Tuning an antibody against an AbiEii/AbiGii family toxin

The target is a bacterial protein, or one domain of it, from the AbiEii/AbiGii family of nucleotidyl transferase toxins. The site is mostly helical, with a few loops, and mixes charged side chains with hydrophobic and aromatic ones.

Target sequence: MNMKTLAEKIETIIKRNIATTRMRDFYDVYILYKLYEEKINIETLKEAIKNTSRKRNSQKDMDDYDEILEDIITDEYLRQNWENYLRDNPYVGDLLFDETINVLSEILNSIYK

Starting antibody Fv: VH: EVKLHQSGAELVNPGASVKISCKAPGYDLFPLAVEWVKQRPGHGLEWIGEIYPLLGVSNYNEKFKDKATFTADTSSNTAYMQLSSLTSDDSAVYYCAKDDFDYWGQGTTVTVSS VL: DIELTQSPSSMYASLGERVTITCKASQDVKKSLNWFQQKPGKSPKTLIYHADELKDGVPSRFSGSGSGQDYSLIISSLEFEDMGIYYCLQNLVNPFTFGGGTKLELK

The predicted pose of the binder on its target:
Amino acid sequence: MNMKTLAEKIETIIKRNIATTRMRDFYDVYILYKLYEEKINIETLKEAIKNTSRKRNSQKDMDDYDEILEDIITDEYLRQNWENYLRDNPYVGDLLFDETINVLSEILNSIYK
Amino acid sequence: EVKLHQSGAELVNPGASVKISCKAPGYDLFPLAVEWVKQRPGHGLEWIGEIYPLLGVSNYNEKFKDKATFTADTSSNTAYMQLSSLTSDDSAVYYCAKDDFDYWGQGTTVTVSS
Amino acid sequence: DIELTQSPSSMYASLGERVTITCKASQDVKKSLNWFQQKPGKSPKTLIYHADELKDGVPSRFSGSGSGQDYSLIISSLEFEDMGIYYCLQNLVNPFTFGGGTKLELK
Repeated sequence: MNMKTLAEKIETIIKRNIATTRMRDFYDVYILYKLYEEKINIETLKEAIKNTSRKRNSQKDMDDYDEILEDIITDEYLRQNWENYLRDNPYVGDLLFDETINVLSEILNSIYK
Repeated sequence: EVKLHQSGAELVNPGASVKISCKAPGYDLFPLAVEWVKQRPGHGLEWIGEIYPLLGVSNYNEKFKDKATFTADTSSNTAYMQLSSLTSDDSAVYYCAKDDFDYWGQGTTVTVSS
Repeated sequence: DIELTQSPSSMYASLGERVTITCKASQDVKKSLNWFQQKPGKSPKTLIYHADELKDGVPSRFSGSGSGQDYSLIISSLEFEDMGIYYCLQNLVNPFTFGGGTKLELK
């Protein structure tokens, strides 16, 4: 499993905050984590996130992930974008936006706490 | 460096079918989508569609839904695209790609004879 | 489908020159706009994702900018190895769509 890809998706979501636009990234992180949870090497993922955030100058944003995820989950525009994403991609099923945010929180808690 | 490896070039008759394979030795193909792309001279790049191999879910560009079929074999870490009812318009280089087009196969040239 | 219109379709430029390639989307792609380079006989290679994020291993002379419908790829000082075809891609809305390409040739 390529931890760099997972790290880049997570970092992009946090760095963009409520300006994030690709709902597919929320889905991809959720699916990768749910299908591969036991195979994700947290130390490798932590190093990949640190490398990505240092290169892209987002270490401060990553430190504030709790507050950023709270802003994302309560943003009406992002919630509407998720509903549009589900409508346009029926194969995603009935996955809730909140579930994708909970996965992001779980991952980042494992790394930062 | 991750490299996707595709099956070799195909020379086929009109009306036939071909099946292109895509695998990533030493890299797990499966949790995220595998993308398929067509490139014809003078027509640029076209997204054919994608498959999430572990979910068995495919998402097709409407233009290709009656032309392409995606499958995957999790035991061999291989994704497949079958092209059916081939015509000269199907002569192209076909690519697989992964992780938001970050990794690409080397391409498979399909030539449909006249 | 979202159409991406690249300009110019082809161009000649000298070594060391600043090169700008544009990509105009038929609707707002919300910075889900990527840039690829394809050299003759090779697969495309990602340069820029999310409009302005440089991929690992891509030289710093490449940069991207833009928002809404208007995006640009910039090569600050052209080098010989930059010859090839450049494509933009929107990956916000299915079907994903590519621009028509820009062929960059050295004088």

Heavy and light chain residues carry the prefixes H: and L:, and unprefixed residues belong to the target. Numbering is sequential along each chain. Every structure and change in binding here comes from computation, not experiment. Each design is compared with the parent sequence, the best so far.

H:Glu50 forms a salt bridge with Arg24, and L:Ser32 rests against Arg22. What happens with H:E50Q + L:S32Y?

Prediction: The calculation strongly disfavors the pair and finds no reliable binding arrangement. Losing a charge partner for Arg24 or crowding Arg22 could each be responsible.

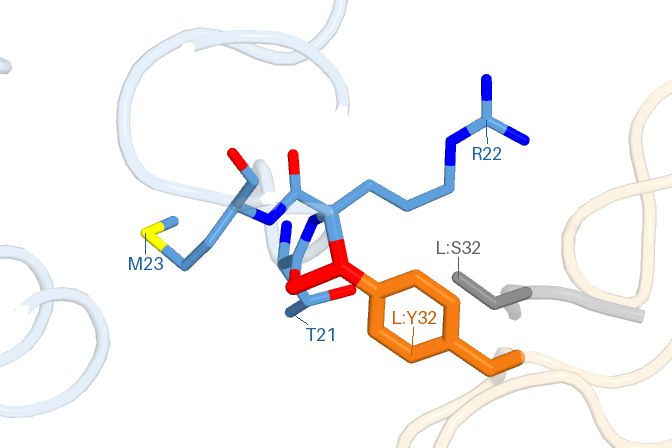
L:S32Y near Thr21, Arg22 and Met23, with the old side chain gray, the new one orange and target residues blue. Dashes in these pictures mark polar contacts in a single prediction; the discussion ignores those that don't recur across predictions.

H:Pro31 lies against Leu32 and Tyr36, while H:Ala33 grazes Arg24. How does H:P31E + H:A33I fare?

Prediction: It is inferior by the score. H:Glu31 meets Thr5 and Leu32, and H:Ile33 presses on Arg24, but the antibody shifts and H:Asp28 loses its hydrogen bond to Tyr36. The added bulk may displace the loop.

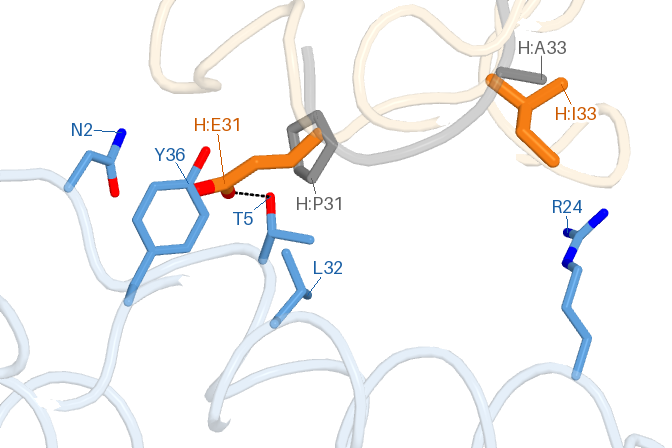
H:P31E + H:A33I near Arg24, Leu32 and Tyr36, with the old binder laid onto the new pose.

L:Glu53 pairs with Lys15 and Arg16. What does L:E53W do?

Prediction: The score is essentially unchanged. The indole lies against Thr12 and Arg56, so new packing may offset the lost salt bridges.

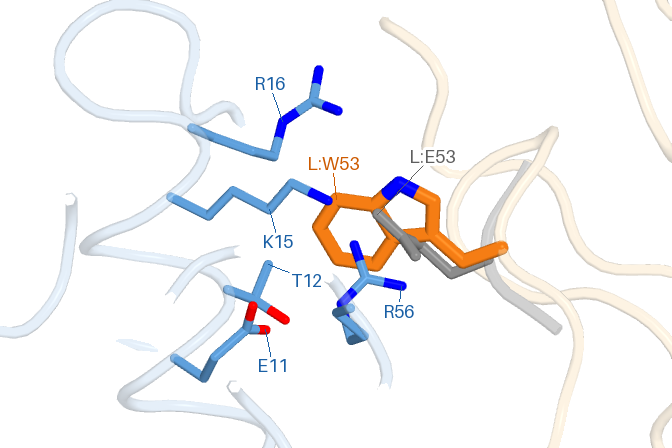
L:E53W near Thr12, Lys15, Arg16 and Arg56.

L:Lys55 makes a salt bridge with Glu8. How does the calculation respond to L:K55A?

Prediction: It has no preference. Alanine only brushes the target's Lys55, and the ion pair with Glu8 appears dispensable.

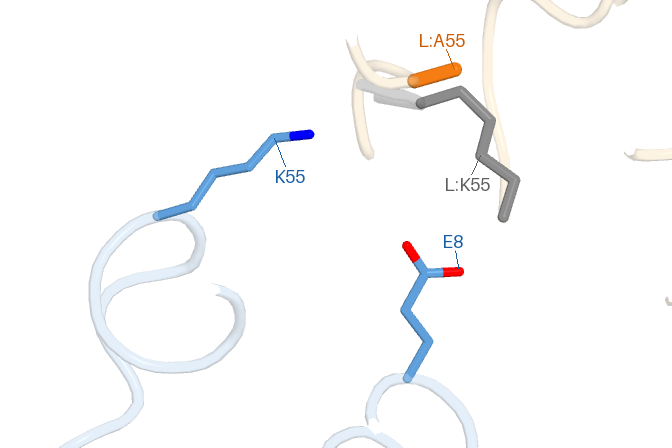
L:K55A near the target's Glu8 and Lys55.

H:Pro31 sits against Leu32 and Tyr36, and L:Leu54 has no lasting contact. What comes of H:P31R + L:L54T?

Prediction: The design ties with the parent sequence. H:Arg31 keeps both neighbors and reaches Met1, while the L:Thr54 backbone hydrogen-bonds to Lys55. H:Asp28 lets go of Tyr36, perhaps cancelling these gains.

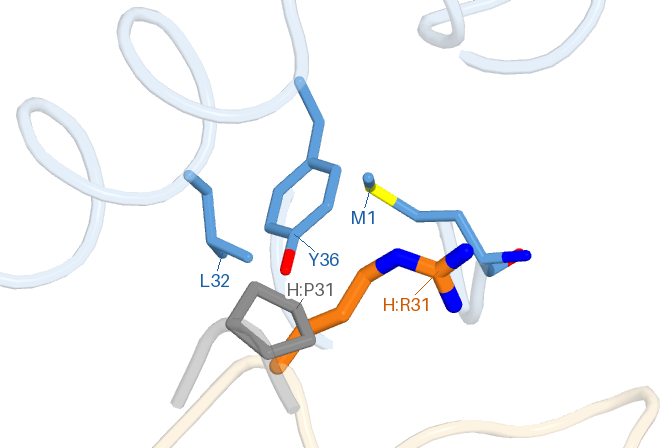
H:P31R near Met1, Leu32 and Tyr36.

H:Asp28 hydrogen-bonds to Tyr36, and L:Ser32 adjoins Arg22. Where does H:D28G + L:S32K land?

Prediction: Far below the parent sequence, with no dependable model of the complex. Glycine removes a polar contact, and lysine puts positive charge beside an arginine. Both larger residues tried at L:32 accompany this outcome, hinting at limited room, though neither is tested alone.

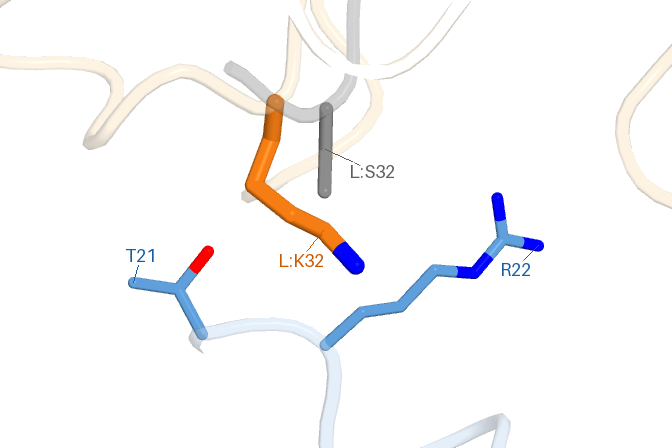
L:S32K near Thr21 and Arg22.

H:Pro31 touches Leu32 and Tyr36, and H:Asp102 lies near the similarly charged Glu8. What is the effect of H:P31G + H:D102L?

Prediction: The calculation favors it, and both swaps enter the parent sequence. The H:Gly31 backbone hydrogen-bonds to Tyr36, while H:Leu102 makes no lasting contact. A more flexible loop, relief of charge repulsion, or both could explain the gain.

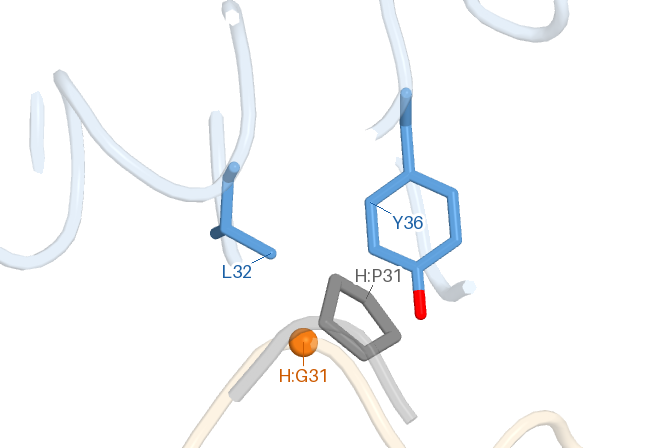
H:P31G near Leu32 and Tyr36.

H:Asp28 now touches Met1 as well as bonding to Tyr36, and H:Asp99 hydrogen-bonds to Thr5. How does H:D28V + H:D99A compare?

Prediction: By the score it is markedly inferior. H:Val28 settles against Asn2 and Met3, and H:Ala99 hardly reaches Thr5. Neither side chain can accept a hydrogen bond, a plausible cost opposite two target hydroxyls.

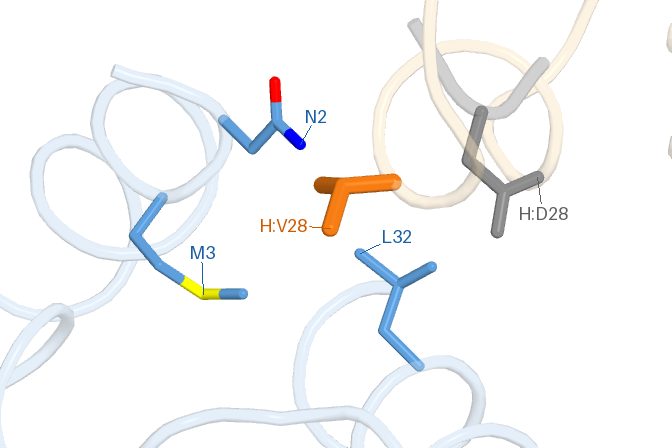
H:D28V near Asn2, Met3 and Leu32, with the old binder laid onto the new pose.

H:Tyr27 leans on Asn2, and H:Leu32 nestles among Lys9, Asp28 and Leu32. What follows from H:Y27Q + H:L32D?

Prediction: This design is heavily disfavored by the calculation, which cannot place it with confidence. A carboxylate probably sits poorly between the target's Asp28 and Leu32, although losing the tyrosine ring may also matter.

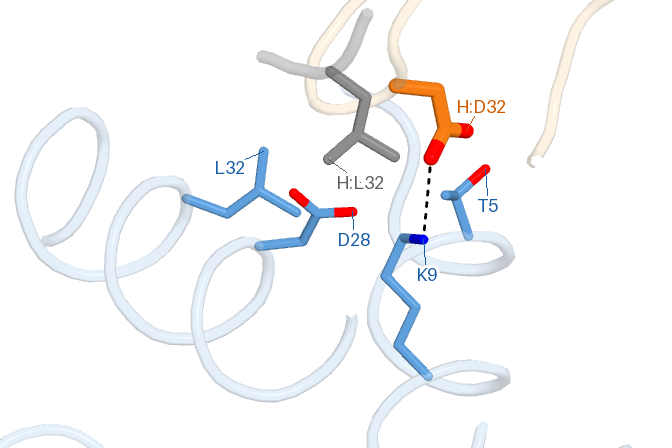
H:L32D near the target's Thr5, Lys9, Asp28 and Leu32.

H:Phe30 makes only glancing contact with Tyr36, as L:Phe96 does with Arg24. What about H:F30L + L:F96Y?

Prediction: The pair is superior by the score and is carried forward. H:Leu30 remains marginal, while L:Tyr96 hydrogen-bonds to Arg24. The added hydroxyl suits a guanidinium group and offers a plausible explanation, but the two swaps are not separated.

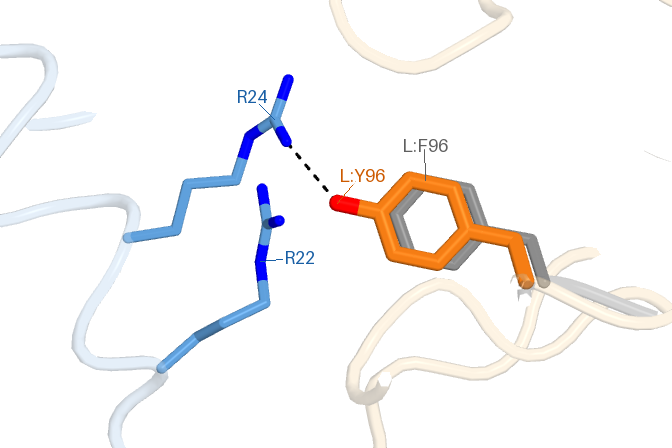
L:F96Y near Arg22 and Arg24.

H:Asp28 now hydrogen-bonds with Met1, Asn2 and Tyr36. L:His50 touches Thr12 and makes a backbone hydrogen bond with Arg16. What does H:D28S + L:H50R bring?

Prediction: There is little change. H:Ser28 only skims Met1 and Tyr36. L:Arg50 gains a salt bridge with Asp25 but approaches the positive Lys9, Arg16 and Arg22, so gains and losses may balance.

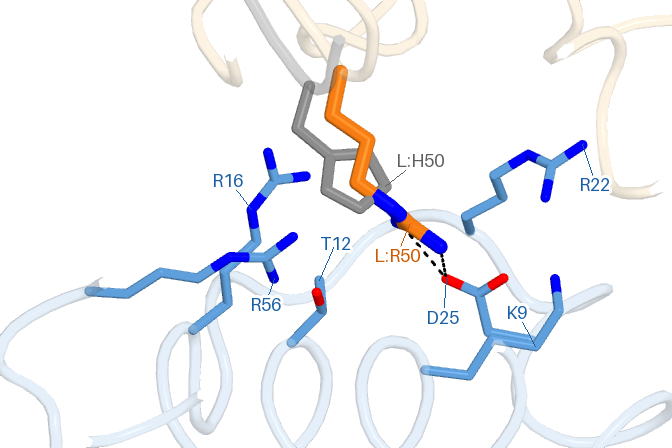
L:H50R near Lys9, Thr12, Arg16, Arg22 and Asp25.

H:Leu30 is just within reach of Tyr36. How does H:L30I score?

Prediction: About level with the parent sequence. Isoleucine fits more closely against Tyr36, but a few contacts fade elsewhere. This position seems to accept either aliphatic shape.

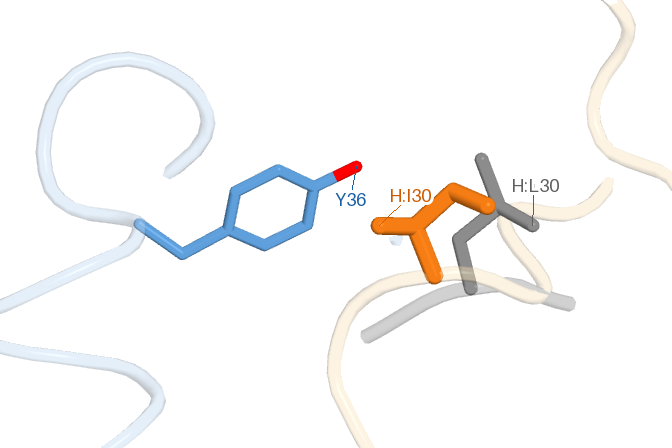
H:L30I near Tyr36.

H:Leu54 lies against both Leu35 and Tyr36. What happens with H:L54W?

Prediction: The swap is strongly disfavored by the calculation. Tryptophan keeps Leu35 but loses Tyr36, and H:Asp28 slips off Met1. This hydrophobic patch apparently fits a compact leucine better than a broad, rigid ring.

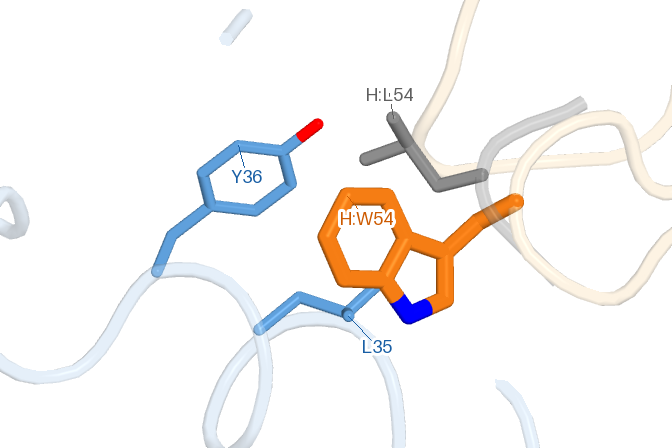
H:L54W near Leu35 and Tyr36.

H:Ala33 lightly touches Arg24, and L:Asp56 forms salt bridges with Lys4 and Lys55. How does H:A33W + L:D56Y turn out?

Prediction: It is far inferior by the score. H:Trp33 contacts Arg24 and Tyr91, while H:Asn59 loses its hold on Tyr91. L:Tyr56 rests on Lys55, and both salt bridges are gone. Crowding at H:33 would fit the earlier isoleucine result, but the lost charge could matter as much.

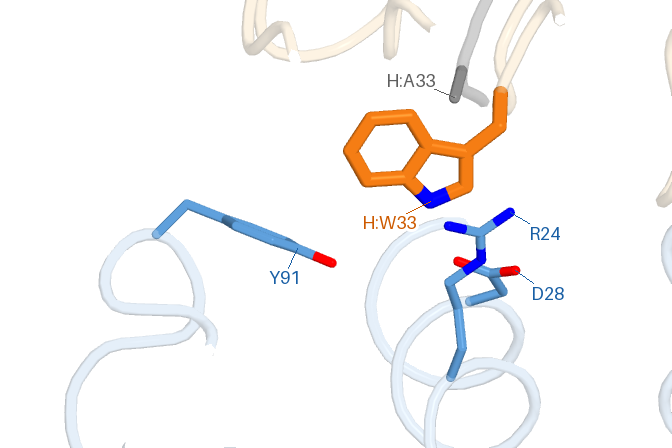
H:A33W near Arg24, Asp28 and Tyr91.

H:Asp28 links Met1, Asn2 and Tyr36 through hydrogen bonds. What does one more methylene, in H:D28E, do?

Prediction: The calculation disfavors it by a wide margin. Glutamate touches Met1 but makes none of those bonds. Since the serine design also loses them and holds level, extra length may be part of the problem, unless serine's partner swap masked a cost.

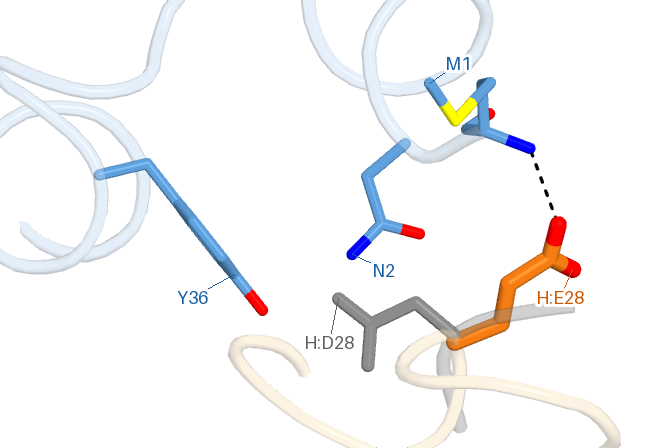
H:D28E near Met1, Asn2 and Tyr36.

H:Asn59 hydrogen-bonds to Tyr91. H:Asp100 pairs with Lys9, Arg22 and Arg24, close to the acidic Asp25 and Asp28. What results from H:N59W + H:D100E?

Prediction: The design is much inferior by the score. H:Trp59 lies against Asn89 and Tyr91 without the hydrogen bond. H:Glu100 keeps Lys9 and Arg22, loses Arg24 and stays near both acids. Either enlargement could upset the fit.

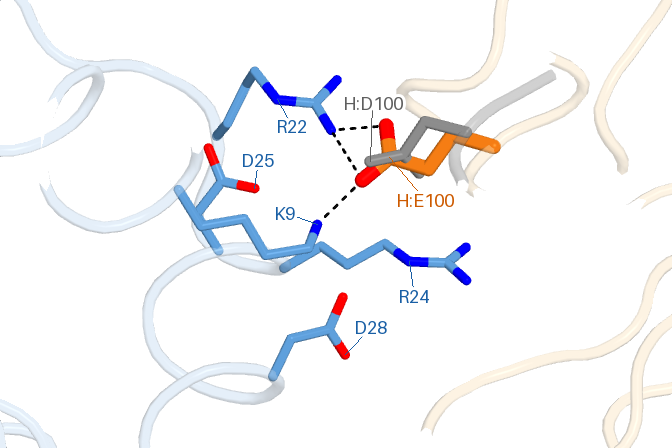
H:D100E near Lys9, Arg22, Arg24, Asp25 and Asp28.

L:Asn94 has no persistent target contact in the parent sequence. What does L:N94L change?

Prediction: This swap is favored by the calculation and is kept. Leucine only brushes Arg24 and Asn89. H:Tyr52 gains a hydrogen bond to Arg24, while H:Asp100 loses its salt bridge there and H:Asn59 its bond to Tyr91. The contacts do not clearly explain the gain.

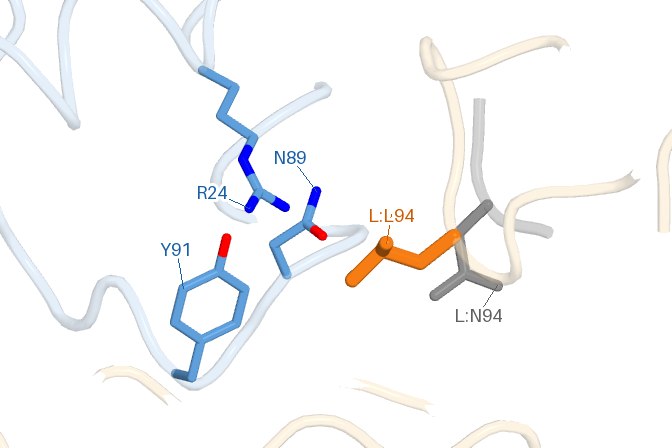
L:N94L near Arg24, Asn89 and Tyr91.

The best design overall carries H:F30L + H:P31G + H:D102L + L:N94L + L:F96Y. It is far superior to the start by the score, and its interface is modelled with confidence.

Final sequence: VH: EVKLHQSGAELVNPGASVKISCKAPGYDLLGLAVEWVKQRPGHGLEWIGEIYPLLGVSNYNEKFKDKATFTADTSSNTAYMQLSSLTSDDSAVYYCAKDDFLYWGQGTTVTVSS VL: DIELTQSPSSMYASLGERVTITCKASQDVKKSLNWFQQKPGKSPKTLIYHADELKDGVPSRFSGSGSGQDYSLIISSLEFEDMGIYYCLQNLVLPYTFGGGTKLELK

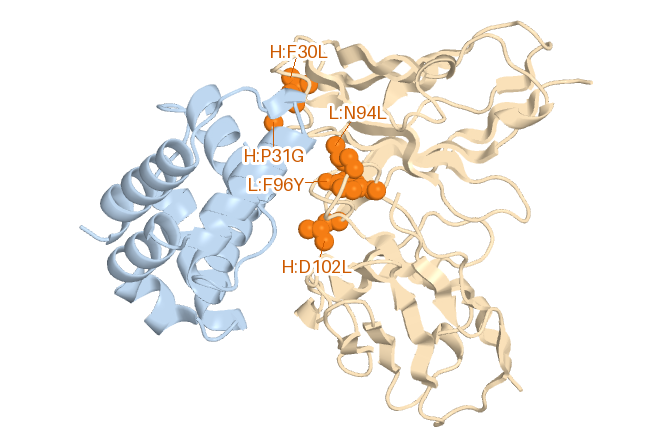
The final complex, with the target pale blue, the binder pale orange and side chains that differ from the start as orange spheres.

The predictions favor acids and hydroxyls around the target's basic center: H:Glu35, H:Glu50, H:Tyr52 and L:Tyr96 at Arg24, and H:Asp100 at Lys9 and Arg22. They favor leucines at H:32, H:54 and H:55 over the hydrophobic patch running from Ile31 to Tyr36. Short acids also feature, with H:Asp28 at Tyr36, H:Asp99 at Thr5 and L:Asp56 between two lysines. Leucine is preferred to asparagine at L:94, while glycine at H:31 and a neutral H:102 are supported only together.

The predictions argue against tryptophan at H:54 and glutamate at H:28. Less certainly, because these swaps come in pairs, they discourage bulk at H:33, H:59 and L:32, an acid at H:32 and a longer one at H:100. The salt bridges at L:53 and L:55 look optional, and a larger side chain or an extra contact is no guarantee of tighter predicted binding.